Side-chain recognition between a nanobody and HesB

The target was the Fe-S cluster assembly protein HesB from Bacilli, possibly a single domain of it: MNITNEAIDFMKDALVEEEIKSVRICTEAGCCGPTLGLIVAAPEATDDVKDFNGLTFAVANDAEAMAENVTLDVESTEDGVSLVLRGLQQTC

The starting nanobody was: QVQLQESGGGLVQAGGSLRLSCAASGSTISNLDVGWYRQAPGKQREFVAISSVNFTLYAGSVKGRFTISRDNAKNTVYLQMNSLEPEDTAVYYCNVDFRGRDYWGQGTQVTVSA

A model of the two together, with the target as the first chain:
């Protein structure tokens, strides 16, 4: 799983007042089957952990395959800036 | 100008449920991140959840109990709060960042009694 510099900065700003500076990437149930969800939580023992300038990302073991070619990025439009998961495969 | 109106707060006993609403006007929110935050008296504002375009982000303390959802036809975001605890007592605010500005609602009070 990849994370752009813009997404790192966005996440640091969103979590500026949080005590936990780590995000787990997990599988979640979606309307079209399993998808990825993010949770502000400490890494678990089996997670694939990477640190990005004081922001820790932990990919849960059951999410590794789905996240393999996924990038957490920021999309800028005239209306604002939004987080997006690029390359996320969905069956719908 | 974006305006946000929270509703659905109230007094509930521990273990109870509430559903908060955040109705937006002045812009559509279908392509925007919409967040929920809360602030208890004497504490800093705390992140609760963000609904993004194709994923959600939850605080660890609420994962599995709270569910964020959208109704784009009504330009509204919801926060379903289940298994409420006294520690969830706070004023809950919704938030959007639109064209570089943060917009906040007035807040809705949630009080969870033991």
């Amino acid at each position: 799983m990849n994370i752009t510099n813009e997404a790192i900065d966005f996440m640091k700003d969103a979590l500026v007042e949080e005590e936990i500076k780590s995000v787990r990437i997990c599988t979640e149930a979606g309307c079209c089957g399993p998808t990825l969800g993010l949770i502000v939580a400490a890494p678990e023992a089996t997670d694939d952990v990477k640190d990005f300038n004081g922001l820790t990302f932990a990919v849960a073991n059951d999410a590794e395959a789905m996240a393999e070619n996924v990038t957490l990025d920021v999309e800028s439009t005239e209306d604002g800036v939004s987080l997006v998961l690029r390359g996320l495969q969905q069956t719908c | 100008q974006v305006q946000l109106q929270e509703s659905g707060g109230g007094l509930v006993q521990a273990g109870g449920s509430l559903r908060l609403s955040c109705a937006a006007s002045g812009s559509t929110i279908s392509n925007l991140d919409v967040g929920w935050y809360r602030q208890a008296p004497g504490k800093q504002r705390e992140f609760v959840a963000i609904s993004s375009v194709n994923f959600t982000l939850y605080a660890g303390s609420v994962k599995g109990r709270f569910t964020i959802s959208r109704d784009n036809a009504k330009n509204t975001v919801y926060l379903q709060m289940n298994s409420l605890e006294p520690e969830d007592t706070a004023v809950y605010y919704c938030n959007v960042d639109f064209r570089g500005r943060d917009y906040w609602g007035q807040g809705t009070q949630v009080t969870v009694s033991a």

The site comprised two target strand segments, Leu36 to Val40 and Gly80 to Leu85, with nearby helix residues and acidic loops. The nanobody's CDR2 contacted both segments, CDR1 lay by Asp79 and Ser82, and CDR3 met Glu78 and Asp79. Numbering is sequential along each chain and follows no antibody scheme.

All structures and effects described here were computed, and none was confirmed by experiment. Each mutant was compared with its parent, the best design up to that point.

N31T+T56Y left predicted binding about the same. In CDR1, Thr31 only grazed the target, as Asn31 had. In CDR2, Tyr56 lacked the backbone hydrogen bond from Thr56 to target Leu38, and binder Ser52 lost its bond to the target's Leu83 backbone. These losses were apparently tolerated, but the substitutions were not kept.

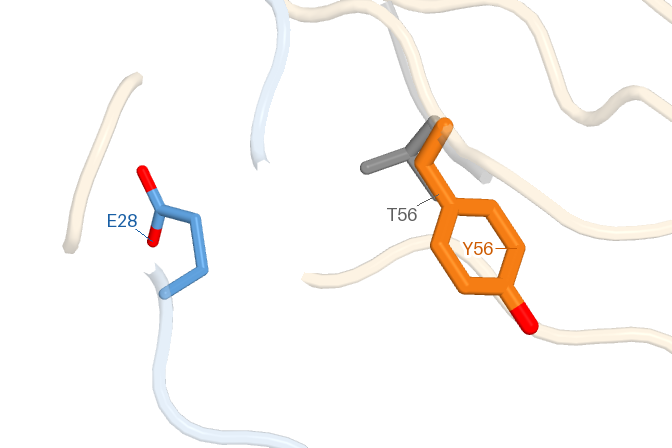
T56Y is shown near target Glu28, with the old side chain gray, the new one orange and target residues blue. In every panel, a dashed line is a polar contact in that particular model; the text goes by what most predictions agree on, which may be fewer bonds.

L57N+R99Y was expected to be a much weaker binder. Leu57 in CDR2 had packed against target Met11, Leu38, Ile39 and Val40, while Arg99 in CDR3 had formed a salt bridge with target Asp79. The mutant could not be placed reliably. Either a polar amide in a hydrophobic patch or the missing charge could have been responsible.

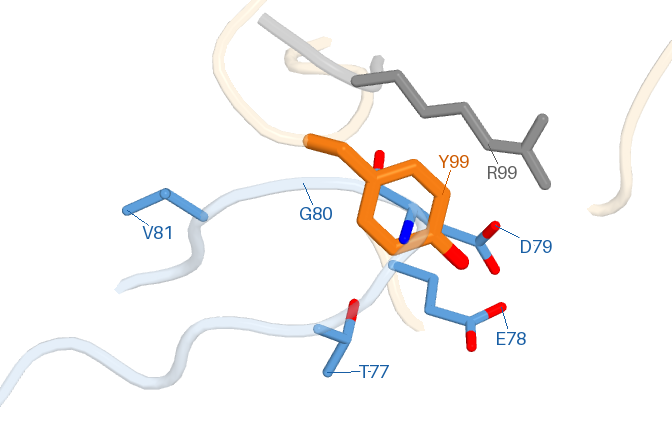
R99Y is shown by target Glu78 and Asp79, with the mutant laid onto the parent's pose.

S52A+F55Y, both in CDR2, gave a far poorer predicted binder. Ser52 had hydrogen-bonded to the backbone of target Leu83, and Phe55 had rested among target Leu38, Leu72, Leu83, Val84 and Leu85. No dependable complex emerged. The pair removed a bonding hydroxyl and added another in nonpolar surroundings, and the two effects could not be separated.

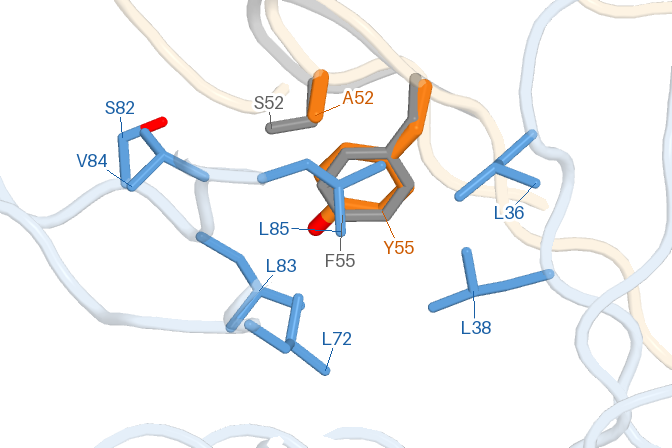
F55Y and S52A are shown with target Leu38, Leu72 and Ser82 to Leu85.

With N54Y+R99D, the nanobody was expected to bind much more weakly. Asn54 in CDR2 had bonded to the backbone of target Leu85, a role that a long aromatic side chain could hardly copy. Asp99 would have brought a negative charge toward target Glu78 and Asp79. Repulsion was plausible, although the pose was too uncertain to show it.

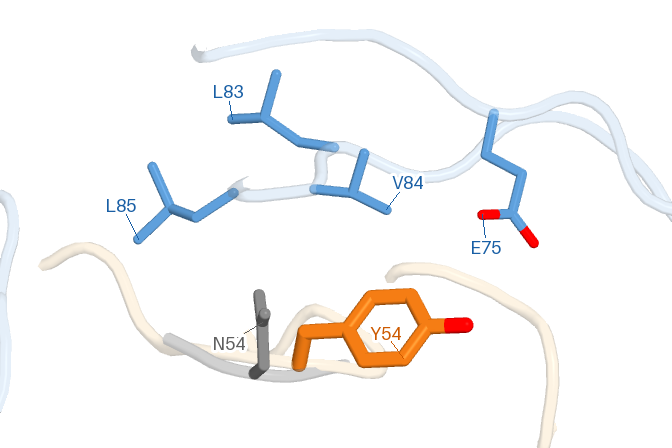
N54Y is shown with target Glu75, Leu83, Val84 and Leu85.

Y58I produced a better predicted binder and became the parent. Like Tyr58, Ile58 in CDR2 formed backbone hydrogen bonds with target Leu38 and Val40, but it also packed against Ile39 between them. Branched aliphatic side chains suit such strand pairing, and the added packing probably outweighed a lost hydrogen bond between binder Asp33 and target Ser82.

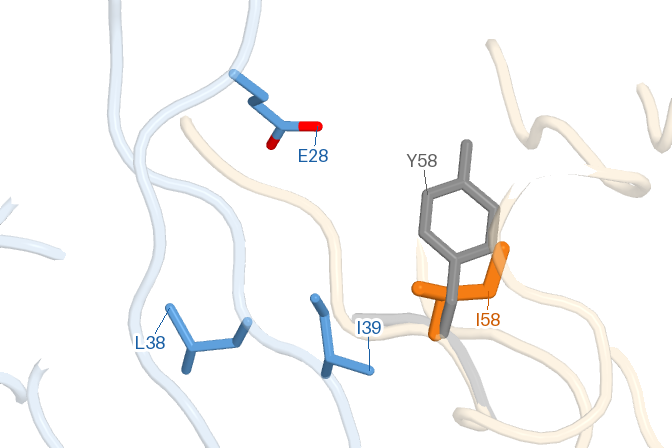
Y58I is shown with target Glu28, Leu38 and Ile39.

D33P was a much poorer predicted binder. Asp33 in CDR1 had lain against target Ser82 and bonded to the Leu83 backbone. Proline has no polar side chain and restricts its own backbone, either of which might have mattered in this parent. The model found no convincing arrangement of the two proteins.

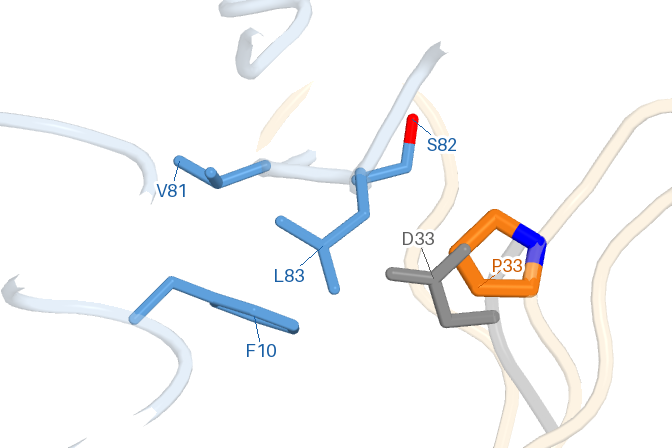
D33P is shown with target Phe10, Val81, Ser82 and Leu83.

D33P+I58L was expected to be a far weaker binder. Pro33 touched target Phe10 and Ser82 but lacked the aspartate's bond to Leu83. Leu58 kept both backbone bonds while losing contact with target Ile39. Because D33P alone had already caused a large drop, the cost of leucine was unclear.

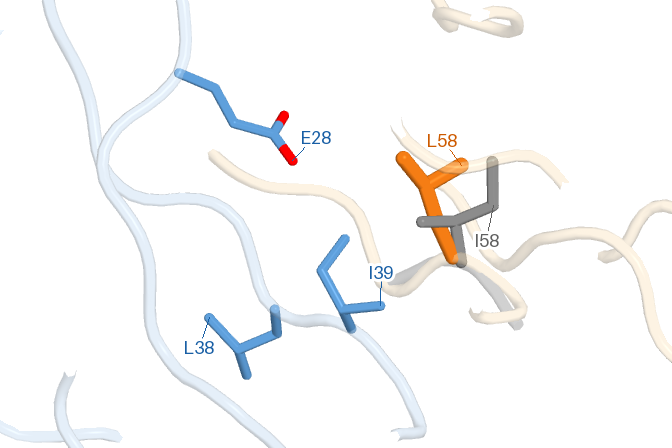
I58L is shown with target Glu28, Leu38 and Ile39.

F55H made a much poorer predicted binder. His55 retained most of the phenylalanine's contacts and added a hydrogen bond to the backbone of target Leu83, but it no longer reached Leu72. Binder Asn54 also lost its hold on target Leu85. The new bond probably could not repay the burial of a polar ring among leucines.

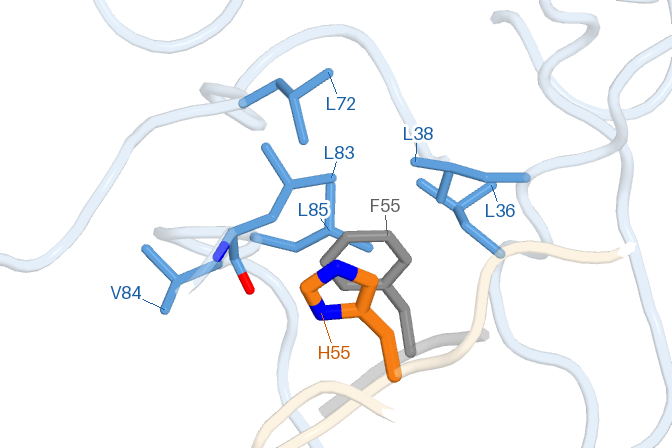
F55H is shown among target Leu36, Leu38, Leu72 and Leu83 to Leu85.

The S52N mutant was expected to be a weaker binder. Asn52 preserved the bond to the backbone of target Leu83, and some contacts appeared elsewhere. However, binder Asn54 parted from target Leu85, and binder Phe55 from target Leu72, suggesting that the larger side chain disturbed the seating of CDR2.

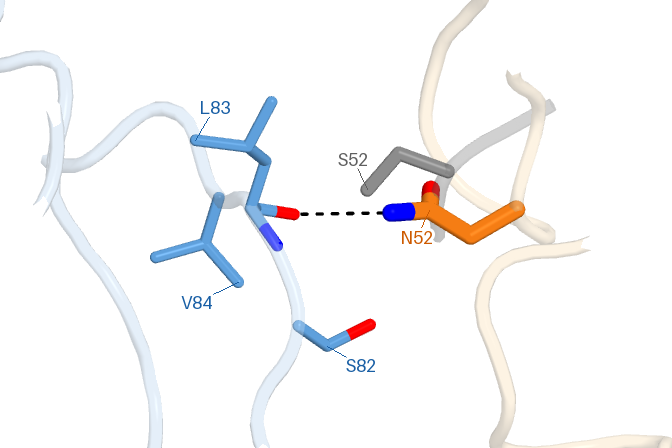
S52N is shown with target Ser82, Leu83 and Val84.

F55Y+L57W was a far poorer predicted binder. Both of the original residues had fitted against the hydrophobic surface around target Leu38, and both replacements were larger and carried a polar group. Crowding or poor burial could have explained the loss, but there was no trustworthy pose to examine.

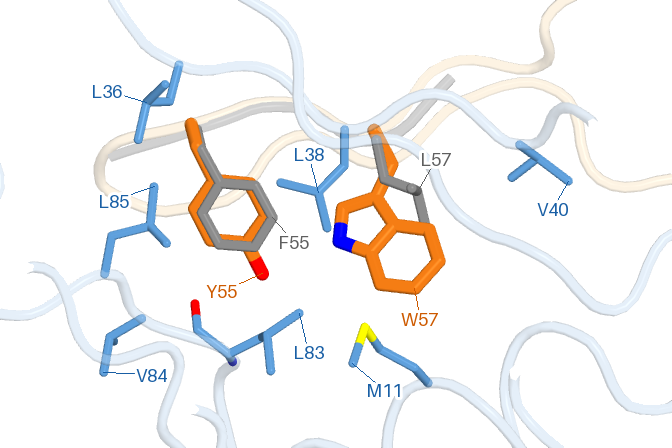
L57W and F55Y are shown with target Met11, Leu38, Val40, Leu83 and Leu85.

For I58V+A59Y, the expectation was a weaker binder. Val58 kept the backbone pairing but, one carbon shorter, no longer packed on target Ile39. Tyr59 leaned on target Val40, which Ala59 had only brushed. Binder Phe47 lost contact with target Leu15, and binder Ser52 with target Leu83. The result fitted a preference for isoleucine without isolating it.

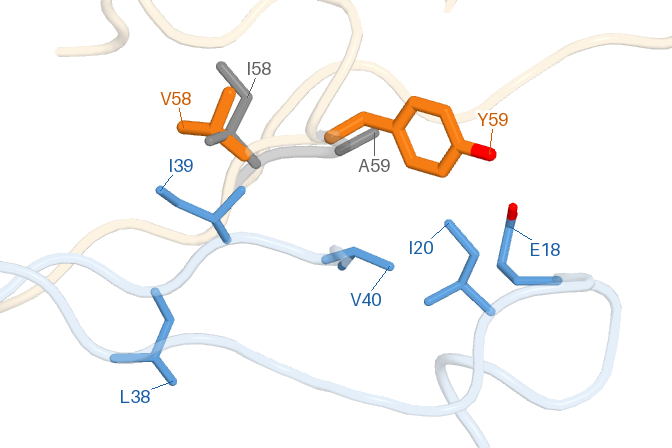
I58V and A59Y are shown with target Glu18, Ile20 and Leu38 to Val40.

D33T was neither a better nor a poorer predicted binder to any clear degree. Thr33 kept the bond to target Leu83, added bonds to Ser82 and touched Phe10. Elsewhere, the binder lost the Thr56 backbone bond and the Arg99 salt bridge, so gains and losses may have cancelled. A charge at position 33 seemed unnecessary, and the parent was retained.

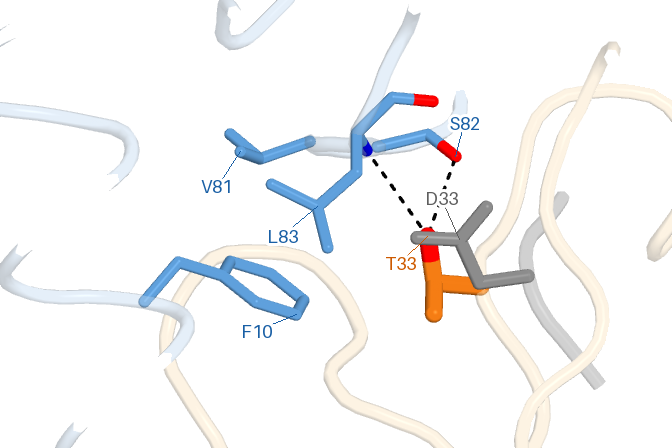
D33T is shown with target Phe10, Val81, Ser82 and Leu83.

F55W+R99S was expected to be a much weaker binder. It put a bulkier ring where Phe55 had met the target's leucines, and replaced the arginine facing target Asp79 with a short, neutral residue. With no reliable model of the complex, neither substitution could be singled out.

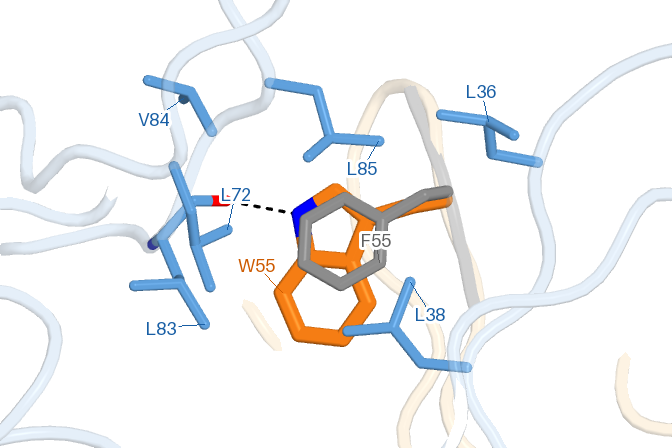
F55W is shown among target Leu36, Leu38, Leu72 and Leu83 to Leu85.

D33P+S52A was expected to be a stronger binder and was carried forward. Both side chains had hydrogen-bonded to the backbone of target Leu83. Now Pro33 and Ala52 both packed against that residue, with Pro33 also touching Phe10 and Ser82, and binder Val53 gained a backbone bond to it.

Proline had been costly while Ser52 remained, so its effect depended on position 52. Removing both polar groups may have allowed a closer nonpolar fit and direct pairing of the backbones.

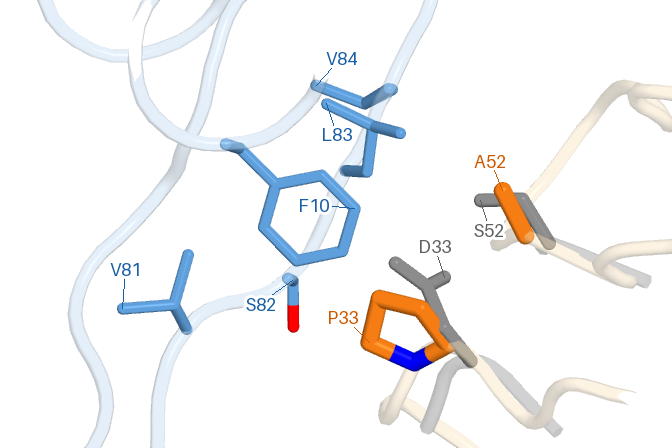
D33P and S52A are shown with target Phe10 and Val81 to Val84.

P33D+I58Y, which restored two starting residues, was a far poorer predicted binder. Asp33 regained its bond to target Leu83 but gave up the packing on Phe10, and Tyr58 lost the packing on target Ile39. Reversing the earlier gain at position 58 probably contributed. Ala52 by itself did not sustain the advantage.

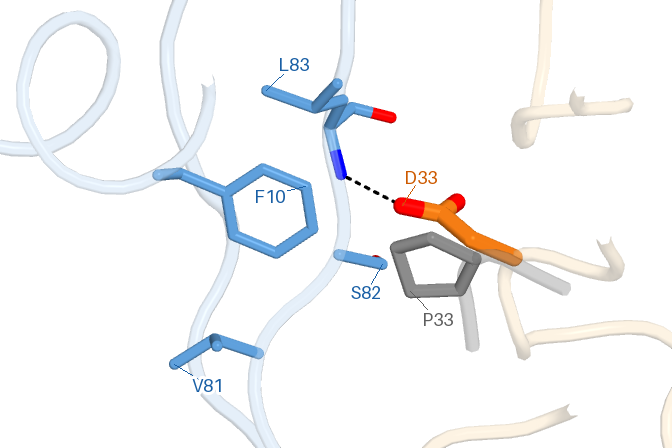
P33D is shown with target Phe10, Val81, Ser82 and Leu83.

F55V+T56N yielded a better predicted binder, which became the parent. Val55 still packed on target Leu38, Leu83 and Leu85, though not on Leu72 or Val84, and Asn56 kept the backbone bond to Leu38. Binder Val53 gained packing on target Glu75 and Leu83, while binder Pro33 exchanged target Leu83 for Val81. A compact hydrophobic residue may have let the loop settle differently, but the credit belonged to the pair.

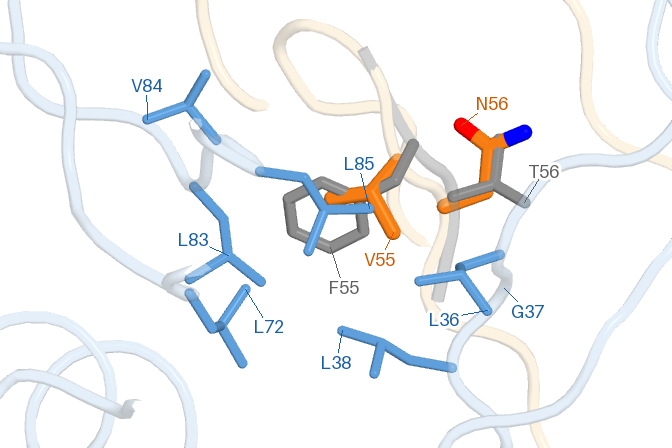
F55V and T56N are shown with target Leu36 to Leu38, Leu72 and Leu83 to Leu85.

V55A+F98L was expected to be a far weaker binder. Ala55 no longer reached target Leu38, and binder Val53 lost its backbone bond to target Leu83. In CDR3, Leu98 touched target Asp79 as Phe98 had. Alanine was probably too small to bridge the two target strands, although a contribution from Leu98 could not be excluded.

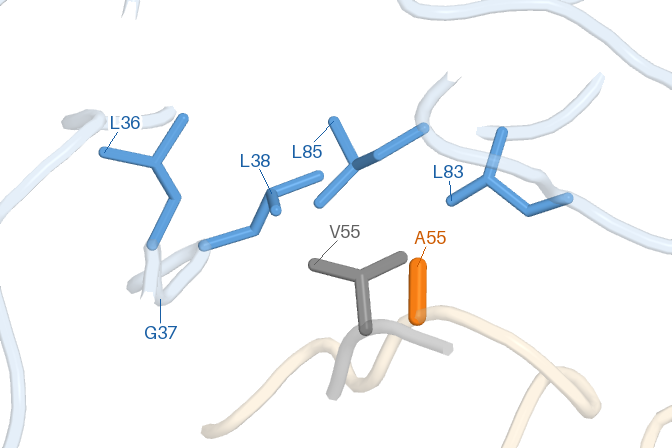
V55A is shown with target Leu36 to Leu38, Leu83 and Leu85.

V55W+R99H was a much poorer predicted binder. Trp55 reached more of the target than valine, including Met11 and Leu72, but binder Val53 lost its packing on target Glu75 and Leu83. His99 stayed against target Asp79 without a salt bridge. Broader contact at one position did not compensate, perhaps because the large ring displaced its neighbors.

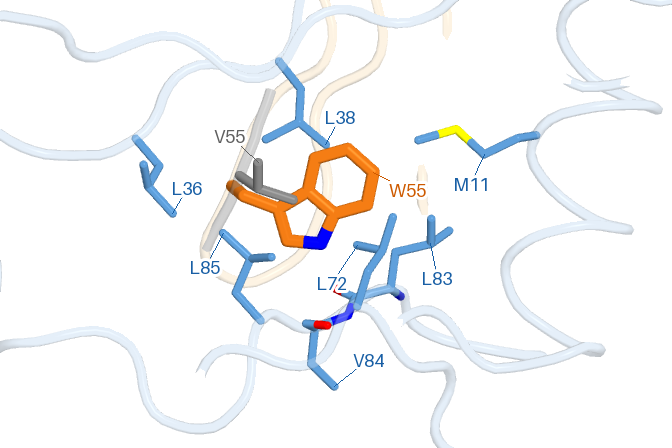
V55W is shown with target Met11, Leu38, Leu72 and Leu83 to Leu85.

F98W+R99Y was expected to be a weaker binder. Both new rings lay against target Asp79, and Tyr99 also packed on Glu78 and bonded to its backbone. The salt bridge disappeared, as did the packing of binder Val53 on target Glu75 and Leu83. Aromatic contact seemed an inadequate exchange at this acidic loop, and the parent stood.

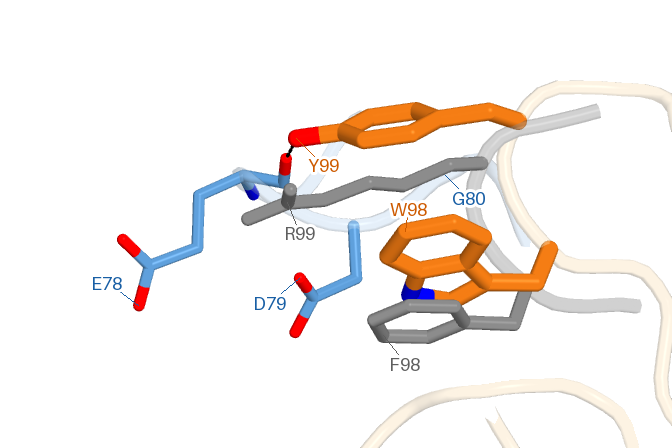
R99Y and F98W are shown with target Glu78, Asp79 and Gly80.

The best design overall carried D33P+S52A+F55V+T56N+Y58I. It was a far better predicted binder than the starting nanobody, and its interface was modelled with confidence.

Its sequence was: QVQLQESGGGLVQAGGSLRLSCAASGSTISNLPVGWYRQAPGKQREFVAISAVNVNLIAGSVKGRFTISRDNAKNTVYLQMNSLEPEDTAVYYCNVDFRGRDYWGQGTQVTVSA

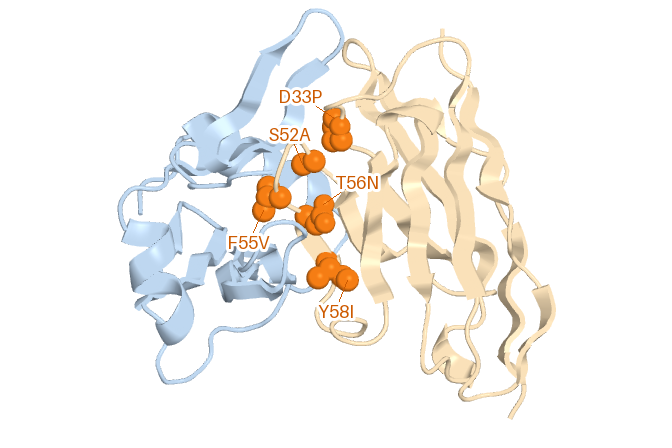
The whole complex is shown with the target pale blue, the binder pale orange and the side chains that differ from the start as orange spheres.

The predictions favored a CDR2 that paired its backbone with target Leu38, Val40 and Leu83 and covered the nearby hydrophobic side chains. They favored isoleucine at binder position 58, against target Ile39, and proline at 33 together with alanine at 52, by target Phe10 and Leu83. Position 55 was best served by a nonpolar residue able to reach target Leu38, Leu83 and Leu85, with valine preferred in combination with Asn56.

The best design also retained Leu57 against target Leu38 and Val40, Asn54 at the Leu85 backbone and Arg99 opposite Asp79. Every mutant that replaced one of these was a poorer predicted binder, although none was changed alone. The predictions argued against histidine at 55, asparagine at 52 and proline at 33 while Ser52 remained, and, less directly, against tyrosine, tryptophan or alanine at 55. Overall, they favored closely fitting nonpolar side chains around paired backbones over added bulk or extra side-chain hydrogen bonds.